# Shaping a nanobody against a bacterial antiterminator

A phenylalanine stands on a strand of the glycerol-3-phosphate responsive antiterminator from Micrococcales, amid a site that mixes hydrophobic loop residues with charged side chains. This protein was the target for a series of nanobody variants. Every verdict on binding came from a prediction about the interface, and the structures too were computed rather than measured.

Target sequence: MKPNGKGNAANLLASLEADPVIASIKDEKSLSAALRSEREVFFILYGTLIDIAGIVDRVKNAGKLALVNIDFIEGISSHDEAVRWFASTTDTDGILTSKPTVVRAARKAGLIGIQRSFLVDSISYRQLPRTLKQGEPDFVEILPGCVPRVIEWLRDDFSTPIIAGGLVCERREVNAALEAGALAIATSDQKVWKM

Starting nanobody: EVQLLESGGGEVQPGGSLRLSCAASGSISSSVVMSWYRQAPGKQREWVSTITSDGLTAYAESVKGRFTISRDNAKNTLYLQMSSLRAEDTAVYYCARFEFDPSRGLVPTEYWGQGTLVTVKP

Modelled complex:
């Protein structure tokens, strides 16, 4: 049984302040590599209805924080009902999704809610205040995230903690994103996990 | 599958100018963010500039005021106009494309070119 999401969000914030690199896990091989690393926070970006609870269990049994991207789980649509299913069926600490209403549902269910925002044009930038108000996420992940100027704009305009994701980020890009004001970087690049 | 082909690199004197091009095999007009990165010999790759699908731009501090990113969506081509070049601009320059495809479940996709070498001679 999981603690409420507000307590977990503070724990995740503290963890990311101490270790600002999140392992983004796209498959079983990557999961095994991440479990051997010193990273403490995992974004799970693969799985199915059948196996996602087991994947989460492996992460939690290793003492790590597990955040599931429900947009990528085969057999489940990204809907409020899926959030209740995740909360009751898995030990996930929280979820990521691009759908603000689903983020809000996750927080109501006691999970950490991370809103994914694709910032691909000026319209998406202009709509971000509205979608953040709608989702009220604990954290926002921006994609593509290794663009320091975009991070600075969000830092200046919003109080929501920023996770930079997207394009493969090498060490210099990680440092630049953090200097611009990102709380953490989410990357699938295993060289970065070994930093 | 999108392919990205950079061109326009070469040797130039300090203070000189070059224009890099990146031809994309697919459309760059919507939901596509294009960037330039560079990697100097013995160094890690670094971000140079980004342009959104509707023309919003951003630049690394080291190149601001000297480099201009642009795109021609009709030609599916990204450009980097470089001026006032310095020795520290010597690098392989890479074109990068970030997008997502609604027909593929909104999975983000990253594409990289093979790079074009820019050498600023002493």
């Amino acid at each position: 049984m999981k603690p409420n999401g507000k307590g977990n969000a503070a724990n995740l914030l503290a963890s990311l302040e101490a270790d600002p690199v999140i392992a983004s896990i796209k498959d079983e091989k990557s999961l095994s590599a991440a479990l051997r690393s010193e990273r403490e926070v995992f974004f799970i970006l693969y799985g199915t209805l059948i196996d996602i609870a087991g994947i989460v269990d492996r992460v939690k049994n290793a003492g790590k924080l597990a955040l599931v991207n429900i947009d990528f789980i085969e057999g489940i649509s990204s809907h409020d009902e899926a959030v209740r299913w995740f909360a009751s069926t898995t030990d996930t600490d929280g979820i990521l999704t691009s759908k603000p209403t689903v983020v809000r549902a996750a927080r109501k269910a006691g999970l950490i809610g991370i809103q994914r925002s694709f910032l691909v044009d000026s319209i998406s930038y202009r709509q971000l205040p509205r979608t953040l108000k709608q989702g009220e996420p604990d954290f926002v992940e921006i994609l593509p995230g290794c663009v320091p100027r975009v991070i600075e704009w969000l830092r200046d305009d919003f109080s929501t903690p920023i996770i930079a994701g997207g394009l493969v980020c090498e060490r210099r890009e990680v440092n630049a994103a953090l200097e611009a004001g990102a709380l953490a970087i989410a990357t699938s690049d295993q060289k970065v996990w070994k930093m | 599958e999108v392919q990205l082909l950079e061109s326009g690199g070469g040797e130039v004197q300090p203070g000189g100018s070059l224009r890099l091009s990146c031809a994309a095999s697919g459309s760059i007009s919507s939901s596509v963010v294009m960037s330039w990165y560079r990697q100097a010999p013995g160094k890690q790759r670094e971000w140079v500039s980004t342009i959104t699908s509707d023309g919003l731009t951003a630049y690394a501090e080291s190149v601001k005021g000297r480099f201009t990113i642009s795109r021609d969506n009709a030609k599916n081509t990204l450009y980097l106009q470089m001026s006032s070049l310095r020795a520290e601009d010597t690098a392989v320059y890479y074109c990068a494309r970030f997008e997502f495809d609604p027909s593929r479940g909104l999975v983000p996709t990253e594409y990289w070119g093979q790079g074009t070498l820019v050498t600023v001679k002493p």

Numbering is sequential along each chain and follows no antibody scheme. Every change was made in the nanobody, and each candidate was built from, and compared with, the running best.

## Candidate 1

Ser31→Ile enlarged a CDR1 residue whose contacts were unknown, because the starting design could not be placed confidently on the target. The candidate underperformed in silico. Its placement was also uncertain, so no contact explained the result.

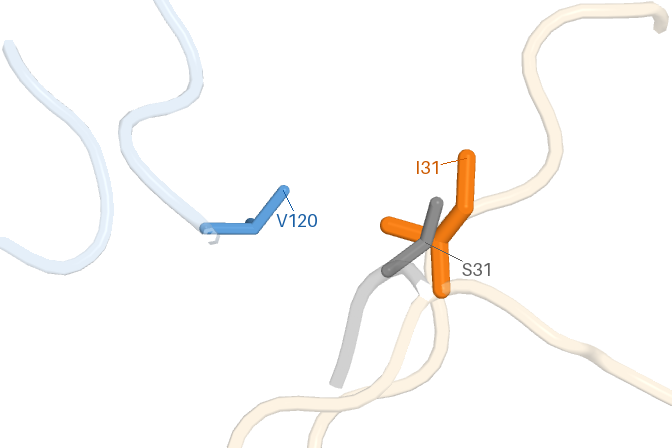
Ser31→Ile, with the old side chain in gray, the new one in orange and target Val120 in blue. Only one of the repeated predictions is pictured each time, with dashes for its possible hydrogen bonds; a bond that most other predictions lack is treated as absent in the text.

## Candidate 2

Leu106→Asp put a negative charge in CDR3, replacing a leucine with no assignable contacts. The change was predicted to be helpful and was carried forward. The nanobody now had a credible pose, with Asp106 close to target Asp71. Like charges repel, so this pairing did not explain the gain.

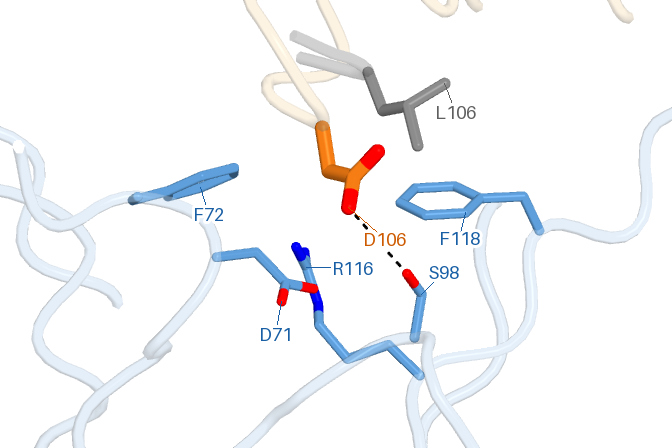
Leu106→Asp, with target Asp71, Phe72, Arg116 and Phe118.

## Candidate 3

Ser53→Arg and Thr57→Asp in CDR2 accompanied Phe98→His in CDR3. Ser53 had hydrogen-bonded to the backbone of target Val120, Thr57 had no steady partner, and Phe98 had rested against target Phe118, Leu143, Pro144 and Leu167.

The combination underperformed badly in silico, leaving no reliable pose. A polar histidine may have suited that hydrophobic patch poorly, but no single change could be blamed.

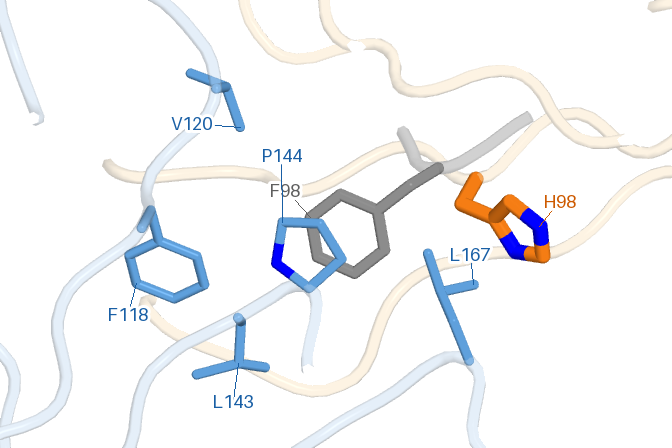
Phe98→His, with target Phe118, Leu143, Pro144 and Leu167.

## Candidate 4

This candidate combined Thr52→Asn and Asp54→Glu in CDR2 with Phe100→Pro in CDR3. Thr52 had touched target Val120 and Asp121, Asp54 had hydrogen-bonded to target Ser122, and Phe100 had leaned on target Phe118.

Together they were predicted to be very harmful, and the pose became uncertain. Longer glutamate might have misaligned the hydrogen bonds, or proline might have distorted CDR3.

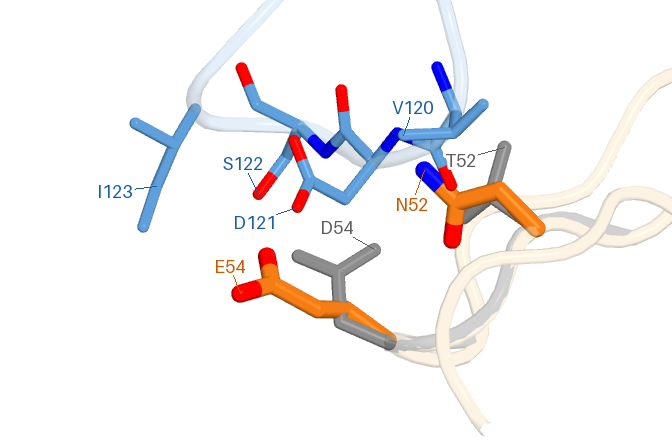
Asp54→Glu and Thr52→Asn laid onto the earlier pose, with target Val120, Asp121 and Ser122.

## Candidate 5

Ser35→Trp replaced a CDR1 serine that had only grazed target Leu167. In silico, the candidate underperformed by a wide margin. It could not be placed confidently, perhaps because there was no room for an indole ring.

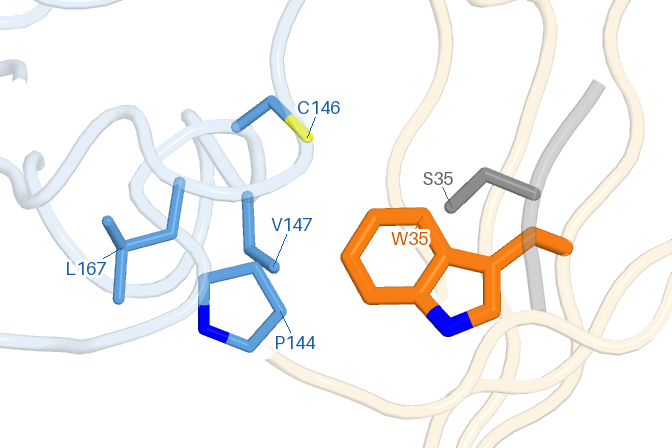
Ser35→Trp, with target Pro144, Cys146, Val147 and Leu167.

## Candidate 6

Phe98→Tyr added a hydroxyl to the ring lying against target Phe118, Leu143, Pro144 and Leu167. This was predicted to be severely harmful, and no dependable pose remained. The hydroxyl probably crowded the patch or was buried without a hydrogen-bonding partner.

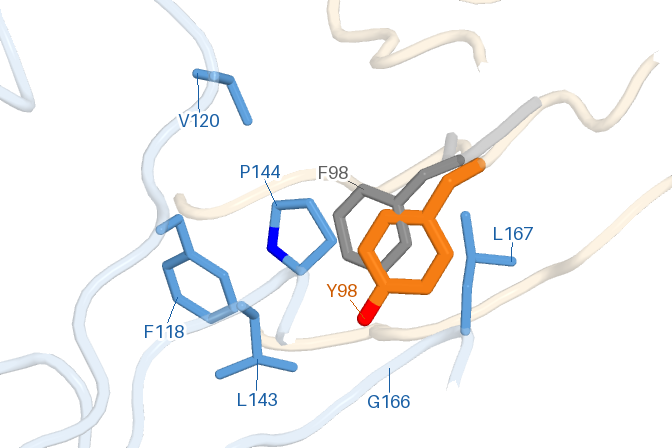
Phe98→Tyr, with target Phe118, Leu143, Pro144 and Leu167.

## Candidate 7

Asp54→His replaced the residue that had touched target Asp121 and hydrogen-bonded to both the backbone and side chain of target Ser122. The variant strongly underperformed in silico and lacked a credible pose. A bulkier imidazole presumably could not reproduce the carboxylate's bonding geometry.

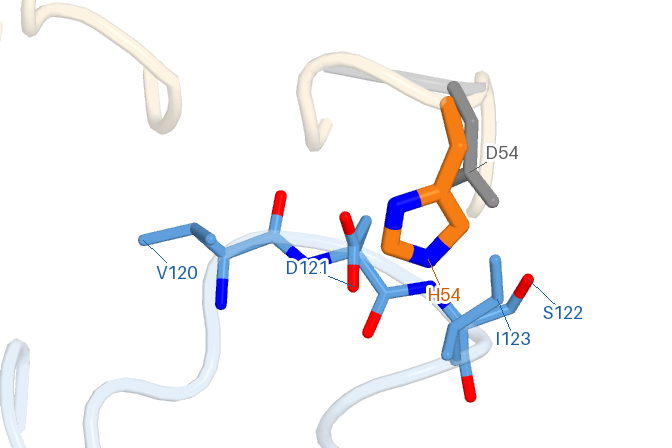
Asp54→His laid onto the earlier pose, with target Asp121 and Ser122.

## Candidate 8

Tyr59→Phe in CDR2 came with Phe100→Ile and Val107→Ser in CDR3. Tyr59 had brushed target Arg149, while Phe100 and Val107 had lain against target Phe118 and Phe72, respectively.

The candidate outperformed the running best in silico, and all three changes were kept. Ile100 still met target Phe118, suggesting that this contact needed no aromatic ring. However, Phe59 had no steady partner, Ser107 only skimmed target Phe72, and nanobody Pro108 lost contact with target Phe118. These contacts did not account for the gain, and no change could be credited alone.

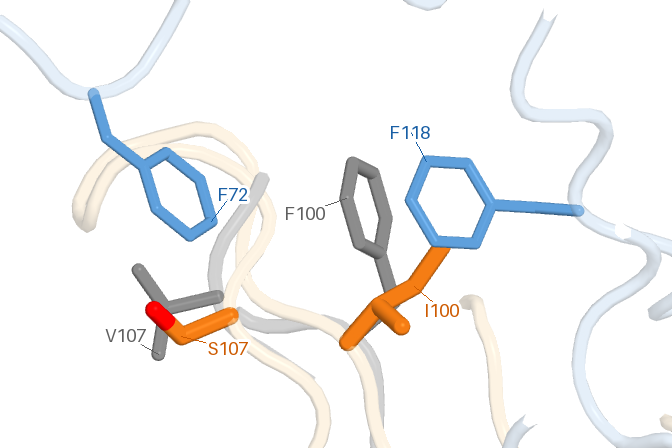
Phe100→Ile and Val107→Ser, with target Phe72 and Phe118.

## Candidate 9

Leu56→Tyr altered a CDR2 residue nestled against target Ser122 and Tyr125. The change was predicted to be harmful. Tyrosine gave up those partners for a glancing contact with target Arg149. In the framework, Trp47 gained contact with target Cys146, but Gln44 left target Arg172 and Arg45 lost its salt bridge to target Glu170. The larger ring may have shifted the whole nanobody.

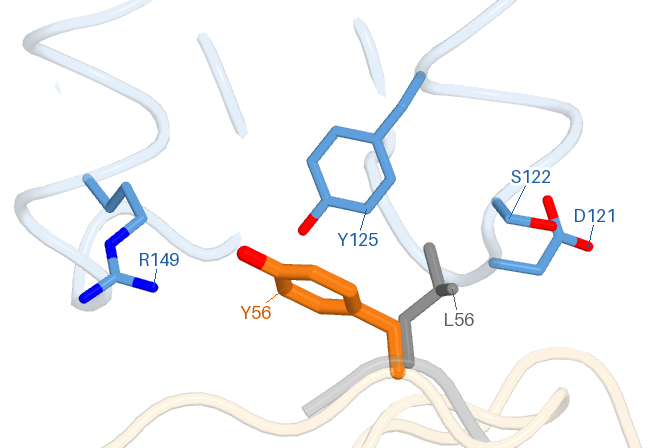
Leu56→Tyr, with target Ser122, Tyr125 and Arg149.

## Candidate 10

Asp54→Lys reversed the charge of the residue touching target Asp121 and hydrogen-bonding to target Ser122. It underperformed heavily in silico, with no trustworthy pose. Although lysine could in principle attract Asp121, its side chain cannot accept hydrogen bonds, which seemed to matter more here.

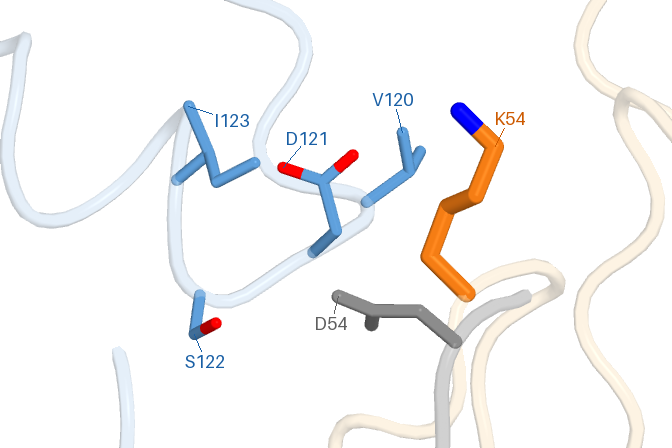
Asp54→Lys laid onto the earlier pose, with target Asp121 and Ser122.

## Candidate 11

Ser31→Trp enlarged a CDR1 residue that, in the running best, touched target Val120. Predicted to be helpful, the change was carried forward. Tryptophan kept the same partner and may have covered it more fully. Hydrophobicity alone was a doubtful explanation, since isoleucine had underperformed here, albeit in a design without a reliable pose.

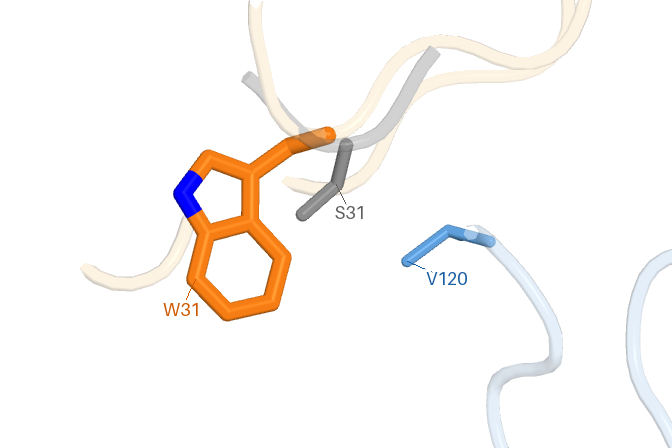
Ser31→Trp, with target Val120.

## Candidate 12

Glu110→Thr shortened a CDR3 residue that had lain along target Gly166 and Leu167 and hydrogen-bonded to the latter's backbone. The change was predicted to be highly harmful, and confidence in the pose was lost. Threonine was probably too short to reach that backbone.

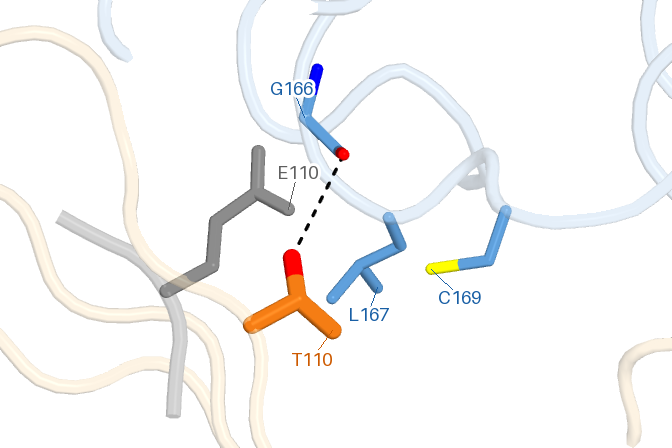
Glu110→Thr, with target Gly166, Leu167 and Cys169.

## Candidate 13

Leu56→Phe was joined by Arg97→Asn and Phe98→Asn in CDR3. Leu56 had contacted target Ser122 and Tyr125, Arg97 had grazed target Leu167, and Phe98 had covered target Leu143, Pro144, Gly166 and Leu167.

This set greatly underperformed in silico and gave no clear placement. Losing the hydrophobic ring at position 98 was a plausible cause, though the other changes could have contributed.

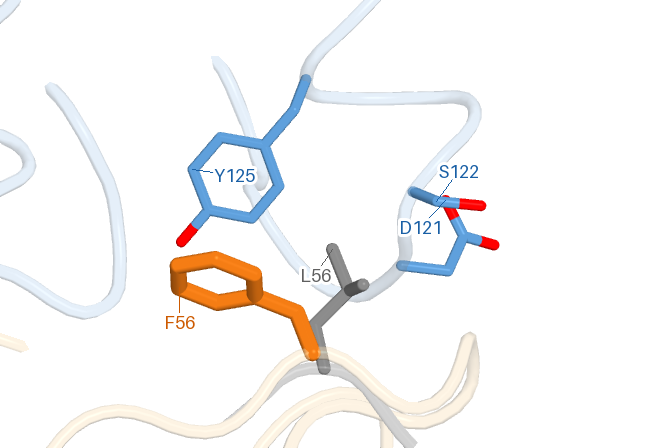
Leu56→Phe laid onto the earlier pose, with target Asp121, Ser122 and Tyr125.

## Candidate 14

Val33→Phe in CDR1 came with Thr52→Ile and Asp54→Tyr. Val33 had spanned target Val120 and Pro144, Thr52 had also touched Val120, and Asp54 had hydrogen-bonded to target Ser122.

The combination was predicted to be very harmful, leaving the pose unresolved. This agreed with the other replacements of Asp54, but added bulk at positions 33 and 52 might also have mattered.

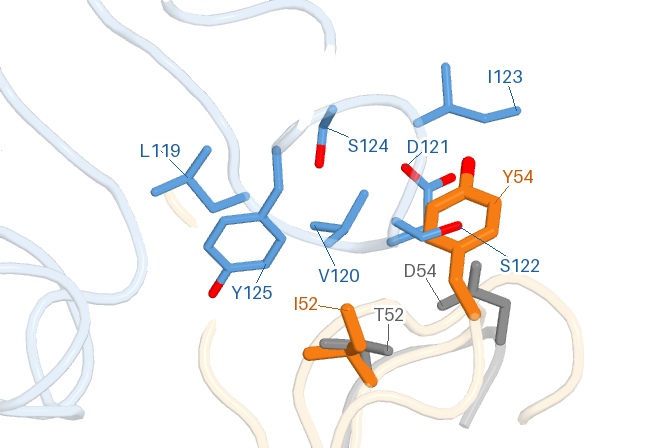
Asp54→Tyr and Thr52→Ile laid onto the earlier pose, with target Leu119 through Tyr125.

## Candidate 15

Val32→Tyr and Val33→Leu in CDR1 were combined with Asp106→Ser. Val32 had no steady partner, Val33 had met target Val120 and Pro144, and Asp106 by now lay against target Phe118.

In silico, the candidate underperformed sharply and could not be positioned reliably. Crowding in CDR1 and loss of the previously favored aspartate were both possible causes.

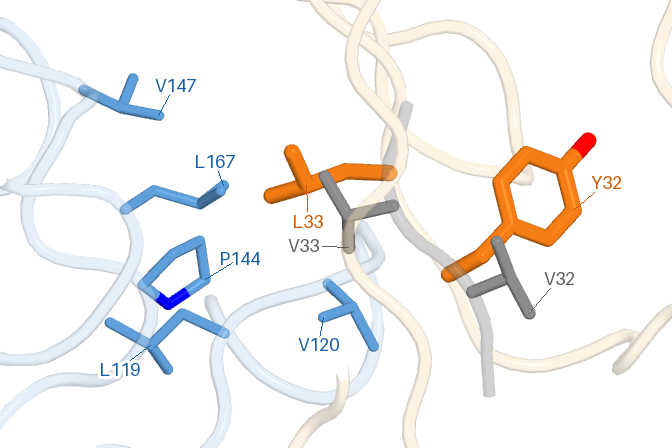
Val33→Leu and Val32→Tyr, with target Leu119, Val120 and Pro144.

## Candidate 16

Val33→Thr exchanged a methyl group for a hydroxyl in the side chain touching target Val120 and Pro144. The change was predicted to be strongly harmful. Threonine kept Pro144 but lost Val120, which nanobody Phe98 now touched. In the framework, Tyr37 lost its packing against target Glu173, while Gln44 and Arg45 lost hydrogen bonds to target Arg172 and Glu170, respectively. Because threonine and valine have similar shapes, polarity was the likely cause.

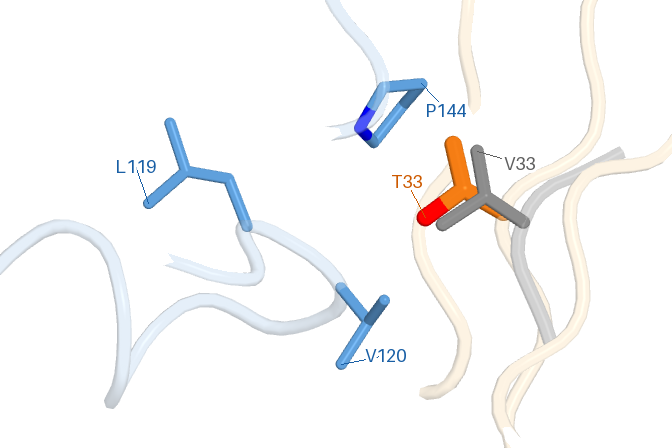
Val33→Thr, with target Leu119, Val120 and Pro144.

## The final design

Candidate 11 was the best overall and far outperformed the start in silico, with a moderately confident predicted interface. It carried Ser31→Trp, Tyr59→Phe, Phe100→Ile, Leu106→Asp and Val107→Ser.

Final nanobody: EVQLLESGGGEVQPGGSLRLSCAASGSISSWVVMSWYRQAPGKQREWVSTITSDGLTAFAESVKGRFTISRDNAKNTLYLQMSSLRAEDTAVYYCARFEIDPSRGDSPTEYWGQGTLVTVKP

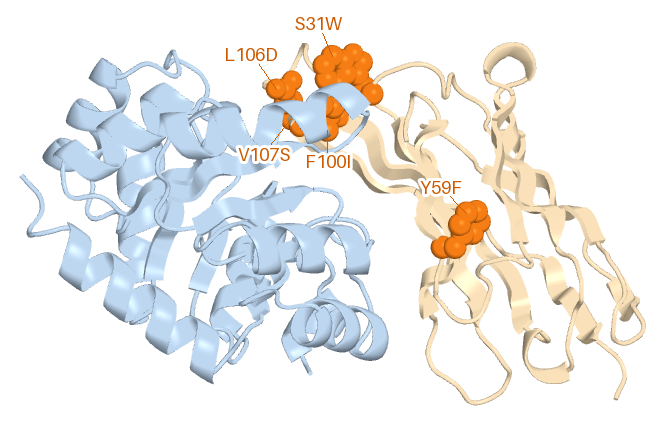
The final complex, with the target in pale blue, the nanobody in pale orange and side chains differing from the start as orange spheres.

## What the target wants

The predictions favored a nonpolar center. Nanobody Trp31 and Val33 covered target Val120, Phe98 met target Leu143, Pro144 and Leu167, Ile100 met target Phe118, and Leu56 lay against target Tyr125.

Around this center, they favored well-placed hydrogen bonds: Ser53 to the backbone of target Val120, the short Asp54 to target Ser122, and the longer Glu110 to the backbone of target Leu167. Aspartate was preferred to leucine at nanobody position 106, for unclear reasons.

The framework extended the modelled interface, although these residues were never varied. Arg45 formed salt bridges with target Glu170 and Glu173, and Glu46 with target Arg172. Trp47 covered target Cys146 through Pro148, and Trp112 met target Leu167 and Cys169.

In the nanobody, the predictions argued against added polarity at positions 33 and 98, large rings at 35 and 56, shortening Glu110, and every tested replacement of Asp54.